The binder covered a mostly helical patch of an Hpt domain-containing protein from Vibrio, where methionine and leucine side chains lay among acidic and small polar residues. It was an 87-residue minibinder. All structures and binding effects described here were computed, and none was measured in a laboratory.

Target sequence: MHSELVSEEVLQQMLKDMGPEILPMLIDNYLEESNTRLAAIYQAMDEGDYKTLEFESHTLGSTALALGNIPLGQLARKIEGLCLQNQAQATIELKQELLDIAQPSLTAIQQRLTQGFTSL

Starting binder: MSKERKLLLELADIIERLIEERKKRINEKDKKRIEKIIDIVRNSDDEEVIKLADVAAKLLNAYLEKGEDRSAEIFRKAVKFFRKALQ

Predicted structure:
């Protein structure tokens, strides 16, 4: 289950692209910012702040997909997509799914980070 | 800061400009400058400088190959952290 939350293939390609010096810093920054961004997303859903929701979901989606948190990133893209289609009110129907997947996704990549990146 | 590290900061500036302008090709002026920077840094006595030059080259190639708009944030962050590693 955790292996499906973080794509090792994406991380290995990112390691190849960025090297073992940069990738851990990217993941640390992503973990820190994503906790804040998720809080902003939940608040934006609750308050109907759909401009903020679109922006934060876009950024979460792009960074999560780039670092291999594929299910989380795909859900964020779905939320952003609803905002772009003038259907942002429907994103509240996805809030529970986001709550269920977000922290396990971040925990999984954090655990992967602690294992280290030594190849290449 | 050493001369080689200042050259690598200039390389970071070139990469960042490509990302900000969403360009997928390096113009001839920048290409020649990048090649000159790499040639100089390759001969450095500082092993960390040589390693960082390799990081910059990989980052540039990854951007040119895979720099989609939705992933631009990751490349901007990578350049930021590359600059920090030079300090």

At the outset, the binder's third helix lay along target Q13, D17, M18 and E21, and its fourth covered M14, M18, M25, L26, N29 and E33. The loop between them reached target S62, R77 and E80. Each mutant was made from, and compared with, the best design so far, called the baseline. All substitutions were in the binder.

## Mutant 1: R70Y

R70Y gave a predicted gain in binding. The loop arginine had made a backbone hydrogen bond to target S62 and a salt bridge with E80, but lay against the like-charged target R77. Tyrosine instead packed against target M14, D17 and M18 and hydrogen-bonded to D17. A ring with a polar tip probably suited this mix of methionines and carboxylate. Binder V55 also met target E21, while binder I74 and A78 lost target M14 and L26, respectively. This became the baseline.

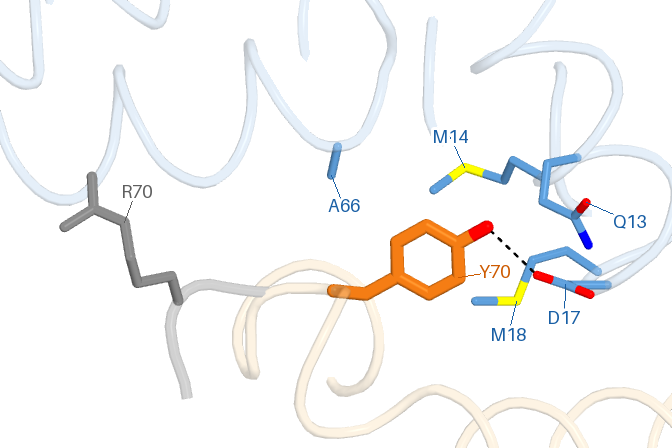
R70Y near target M14, D17 and M18, with the old binder laid onto the new pose, the old side chain gray, the new one orange and target residues blue. Each close-up shows one of several predicted models, with close polar atoms joined by dashes; the text counts only contacts that most of the models share.

## Mutant 2: K58E and L59Q

With K58E and L59Q, computed binding went down sharply. In helix 3, K58 had grazed target D17 and G19, and L59 had grazed M18. The mutant could not be placed reliably on the target. An acid near D17 or a polar amide near M18 could each have been unfavorable. The baseline stood.

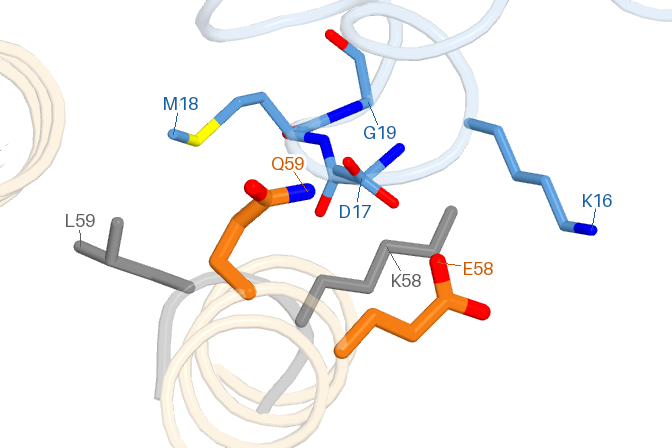
K58E and L59Q near target D17, M18 and G19, with the mutant laid onto the earlier pose.

## Mutant 3: K51M and F82Y

The pair K51M and F82Y was predicted to impair binding. Methionine in helix 3 still packed against target E21 but could not form the lysine's salt bridge. Position 82, in helix 4, only brushed target I22 with either ring. The lost charge pair was the likelier cause, though it was not tested alone. Neither substitution was kept.

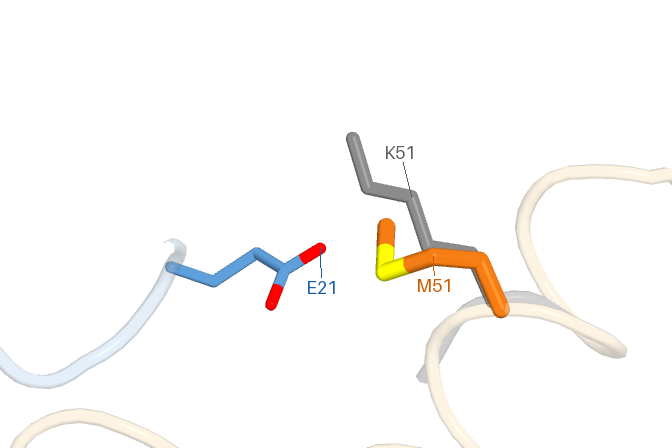
K51M beside target E21.

## Mutant 4: I74L and F81K

I74L with F81K produced a predicted loss. Both lay in helix 4, where position 74 exchanged target A66 for L26. F81 had spanned target M25, L26 and N29, whereas lysine reached only M25. A flexible, charged chain plausibly covered this largely nonpolar surface less well, although I74L may have contributed. The baseline was unchanged.

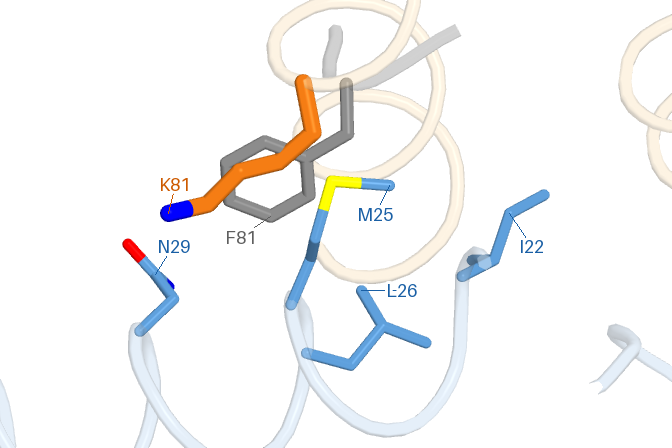
F81K near target I22, M25, L26 and N29.

## Mutant 5: K51Q and F75L

Carrying K51Q and F75L, the binder was predicted to bind far more weakly. No dependable bound arrangement emerged. Glutamine removed the charge that had paired with target E21, and leucine replaced the helix 4 ring that had rested on target M18. Either could have mattered, and both were dropped.

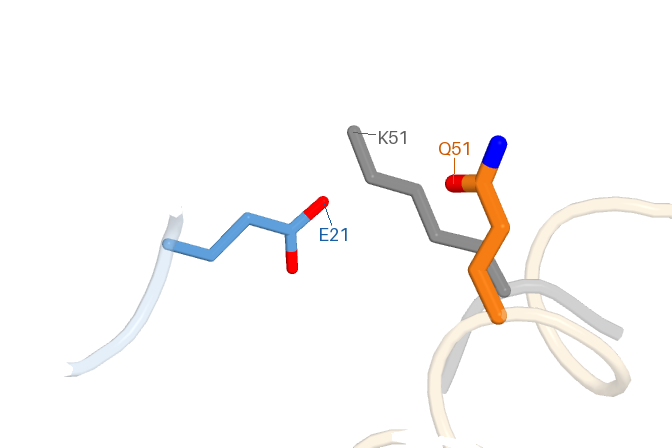
K51Q beside target E21.

## Mutant 6: K66T and Y70V

K66T and Y70V together brought a large predicted loss. K66, in helix 3, had lain against target D17, while Y70 had hydrogen-bonded to it and covered M14 and M18. The mutant's placement was uncertain, but two short, branched side chains would probably struggle to reach the same surface. The baseline stayed.

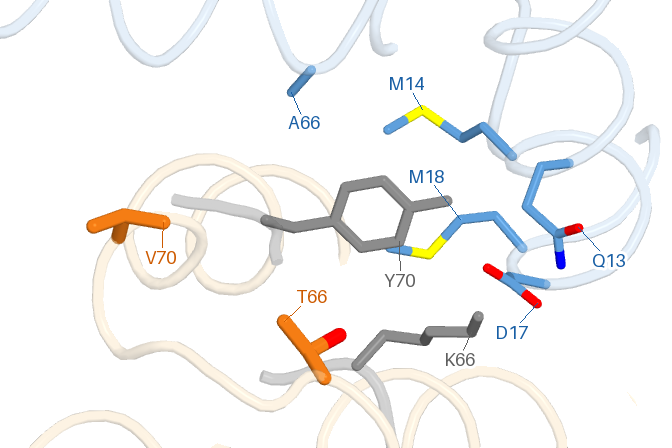
Y70V and K66T near target Q13, M14, D17 and M18, with the mutant laid onto the earlier pose.

## Mutant 7: I74R

I74R alone was predicted to impair binding severely. Isoleucine had packed against target A66, and with arginine no trustworthy complex was modelled. A long, charged side chain may have been hard to accommodate against that small, nonpolar residue. Isoleucine was retained.

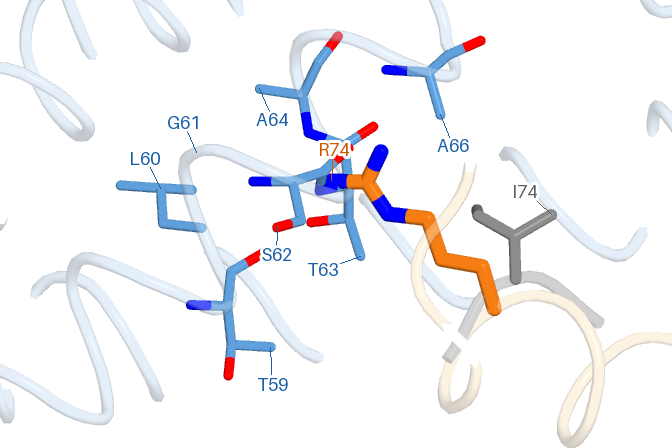
I74R near target S62, T63 and A66, with the mutant laid onto the earlier pose.

## Mutant 8: K66F

Computed binding fell steeply with K66F. Phenylalanine packed against target D17 as lysine had, but offered the carboxylate no positive charge. Binder A62 lost D17 and binder F81 lost target L26, while binder L59 picked up target I22. Covering the aspartate was apparently not enough, and the substitution was discarded.

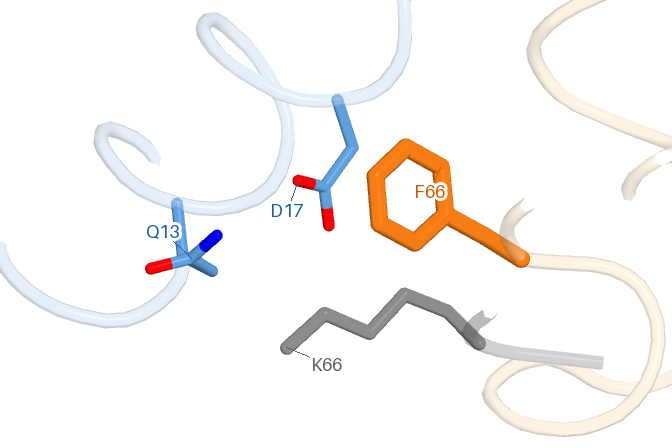
K66F beside target Q13 and D17.

## Mutant 9: K66A

For K66A, the prediction was much weaker binding. Alanine made no lasting contact with the target, and binder Y70 lost its packing against target M14 and M18. Since both a large and a small neutral replacement fared badly, the lysine's charge or flexible reach near D17 seemed to matter, perhaps by helping to seat this region. K66 remained.

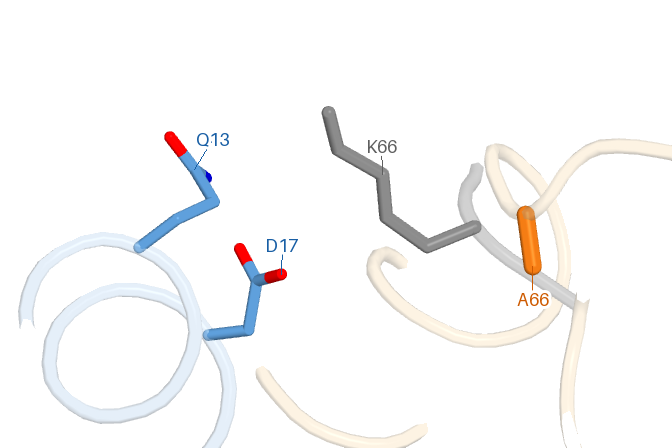
K66A beside target Q13 and D17.

## Mutant 10: F75N and A78V

Combining F75N and A78V sent computed binding far down, and left the binder's position unresolved. Asparagine removed the ring that had covered target M18. Valine added bulk in helix 4 where alanine had only skimmed target I22 and L26. Lost nonpolar packing and crowding were both possible explanations. The pair was set aside.

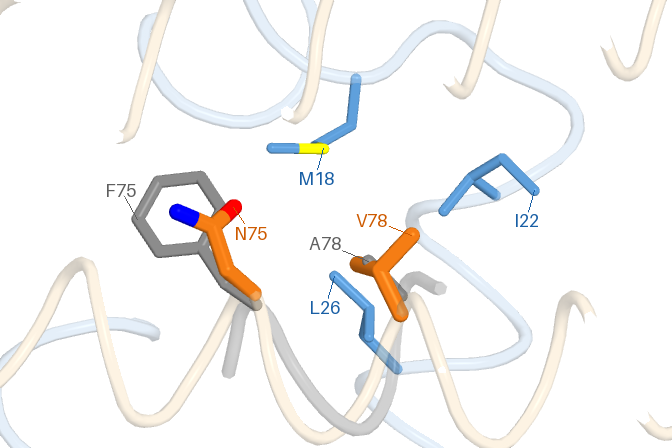
A78V and F75N near target M18, I22 and L26.

## Mutant 11: Y70H

The Y70H mutant was predicted to bind more weakly. Histidine gave up the tyrosine's contacts with target M14, D17 and M18, instead packing against S62 and A66, with a backbone hydrogen bond to S62. Binder A78 gained target M18 and L26, but binder V55 lost target E21 and I22. Like arginine, histidine settled by S62, suggesting that tyrosine's advantage lay in engaging D17 and the methionines. Y70 stayed.

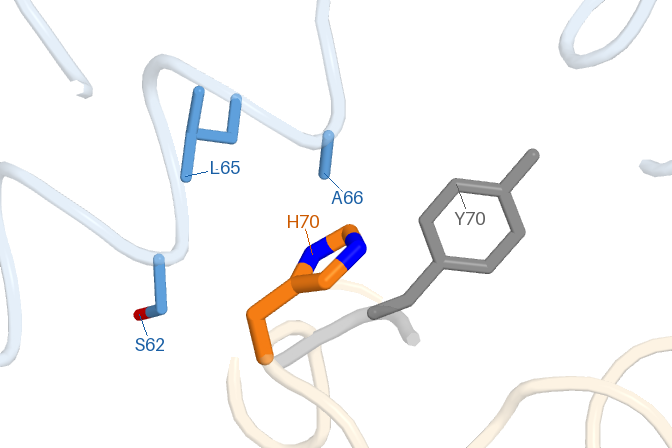
Y70H near target S62, L65 and A66, with the old binder laid onto the new pose.

## Mutant 12: E68D and S71P

E68D together with S71P was predicted to improve binding. Position 68, in helix 3, had no persistent target contact either way. In the loop, serine had just brushed target S62, whereas proline packed against S62 and A66, and binder I74 lost its packing on A66. Proline may have stiffened the loop while fitting these small residues, but its effect was not separated from that of E68D. Both entered the baseline.

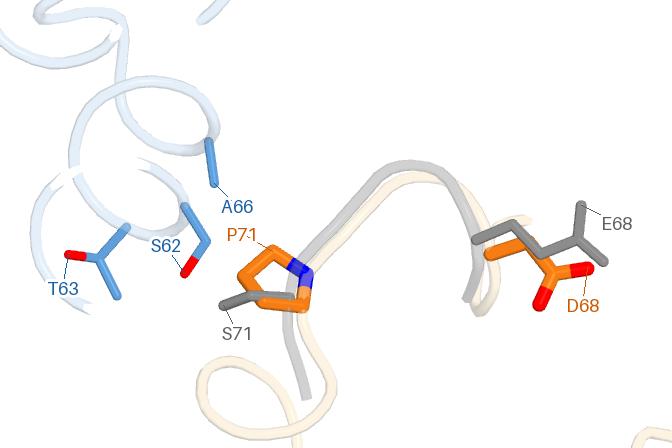
S71P and E68D, shown with target S62, T63 and A66.

## Mutant 13: K66E and I74T

A large predicted loss followed K66E and I74T. K66 now only grazed target Q13 and D17, and glutamate put a negative charge directly against D17. Threonine, like isoleucine, lightly touched target M14, M18 and L26, but no longer reached A66. Binder K58 gained target G19. Charge repulsion would fit the other results at position 66, though the more polar threonine may have shared responsibility. The baseline held.

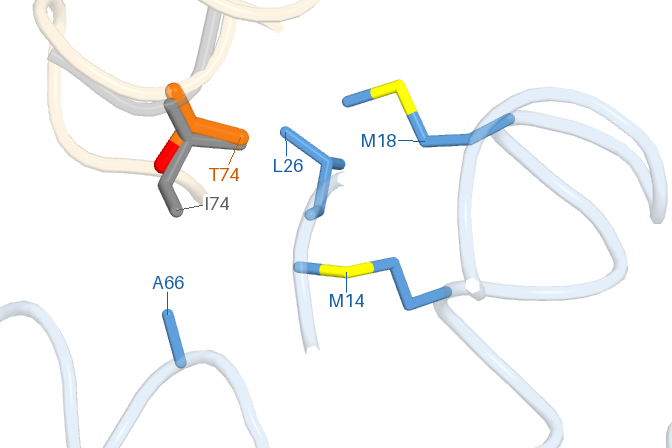
I74T near target M14, M18, L26 and A66.

## Mutant 14: E73A and A78M

With E73A and A78M, binding was predicted to be much weaker. Alanine in helix 4 removed an acid from beside target E33, and methionine packed against target M18, I22 and L26. Binder K66 gained target D17 as binder A62 lost it. These mostly favorable-looking contacts did not explain the result. Crowding at position 78 was one possibility, also consistent with the valine mutant. Neither substitution was carried forward.

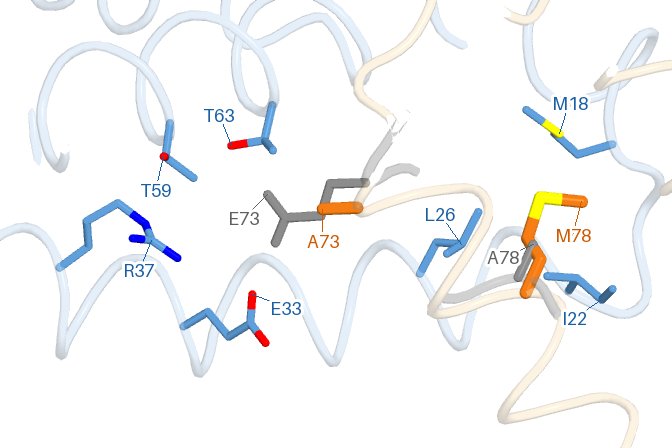
A78M and E73A near target M18, I22, L26 and E33.

## Mutant 15: A85L

Computed binding went up with A85L. Alanine, near the end of helix 4, had made no sustained target contact, whereas leucine packed against target M25. Binder K58 also gained target G19. The longer nonpolar side chain probably extended the coverage that binder F81 already gave M25. This mutant became the baseline.

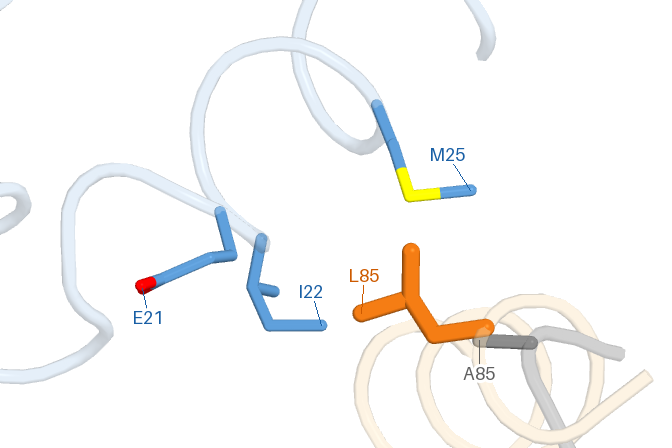
A85L near target E21, I22 and M25.

## Mutant 16: I19V and E73S

I19V and E73S left predicted binding essentially unchanged. Position 19, in helix 1, made no regular target contact with either residue. Serine removed the like-charge pairing with target E33 and just touched T63, with no evident benefit in this combination. The baseline was kept.

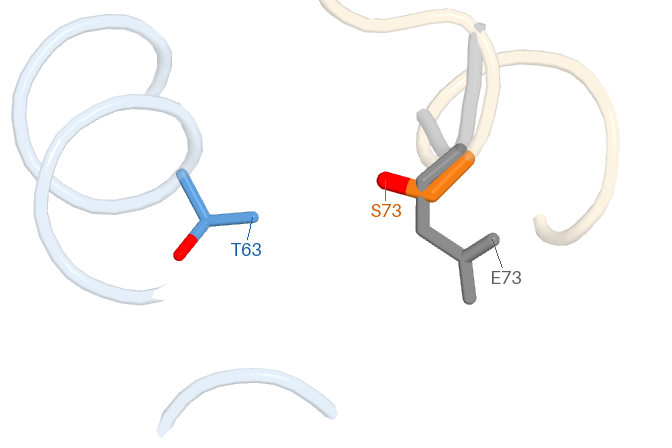
E73S beside target T63.

## Mutant 17: M1P and K84E

M1P and K84E made little difference to computed binding. The binder's first residue had no stable target contact before or after, and position 84, in helix 4, only grazed target M25 with either charge. Both were probably too peripheral to matter, and neither was adopted.

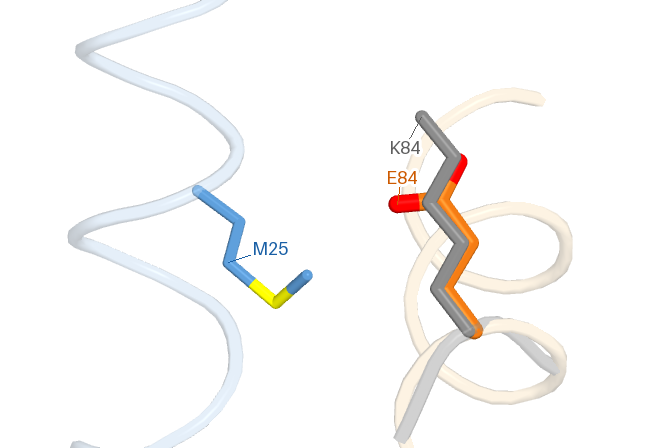
K84E beside target M25.

## The best design and the target's preferences

The best design was mutant 15, carrying E68D, R70Y, S71P and A85L. It was predicted to bind far more tightly than the starting binder, with a confidently modelled interface.

Final binder: MSKERKLLLELADIIERLIEERKKRINEKDKKRIEKIIDIVRNSDDEEVIKLADVAAKLLNAYLEKGDDYPAEIFRKAVKFFRKLLQ

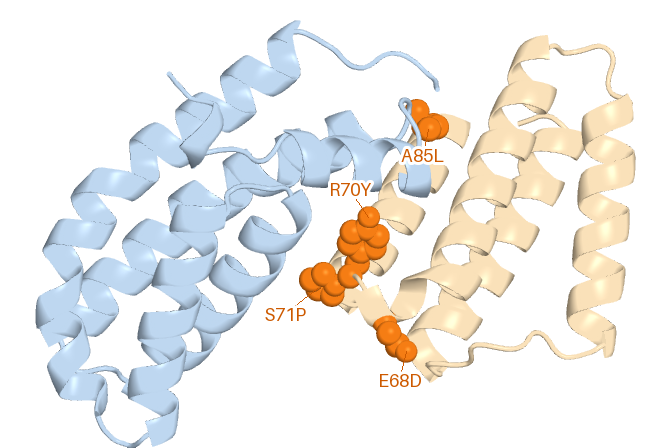
The whole final complex, with the target pale blue, the binder pale orange and side chains that differ from the start as orange spheres.

The predictions favored nonpolar coverage of the target's methionines, with suitable polar partners for its acids. Single substitutions supported tyrosine at binder position 70, reaching target M14, D17 and M18, and leucine at 85, against M25. They also favored keeping lysine at 66, despite its light final contact, and isoleucine over arginine at 74.

Paired substitutions gave less certain support for binder P71 against target S62 and A66, F75 on M18, F81 across M25, L26 and N29, and lysines at 51 and 58 near E21 and D17. Binder K77 hydrogen-bonded to target N29 and formed a salt bridge with E33, but was never varied.

The predictions argued against placing acids beside target D17, replacing the binder's interface rings with smaller or charged residues, and, more tentatively, enlarging binder A78 where it faced target I22 and L26.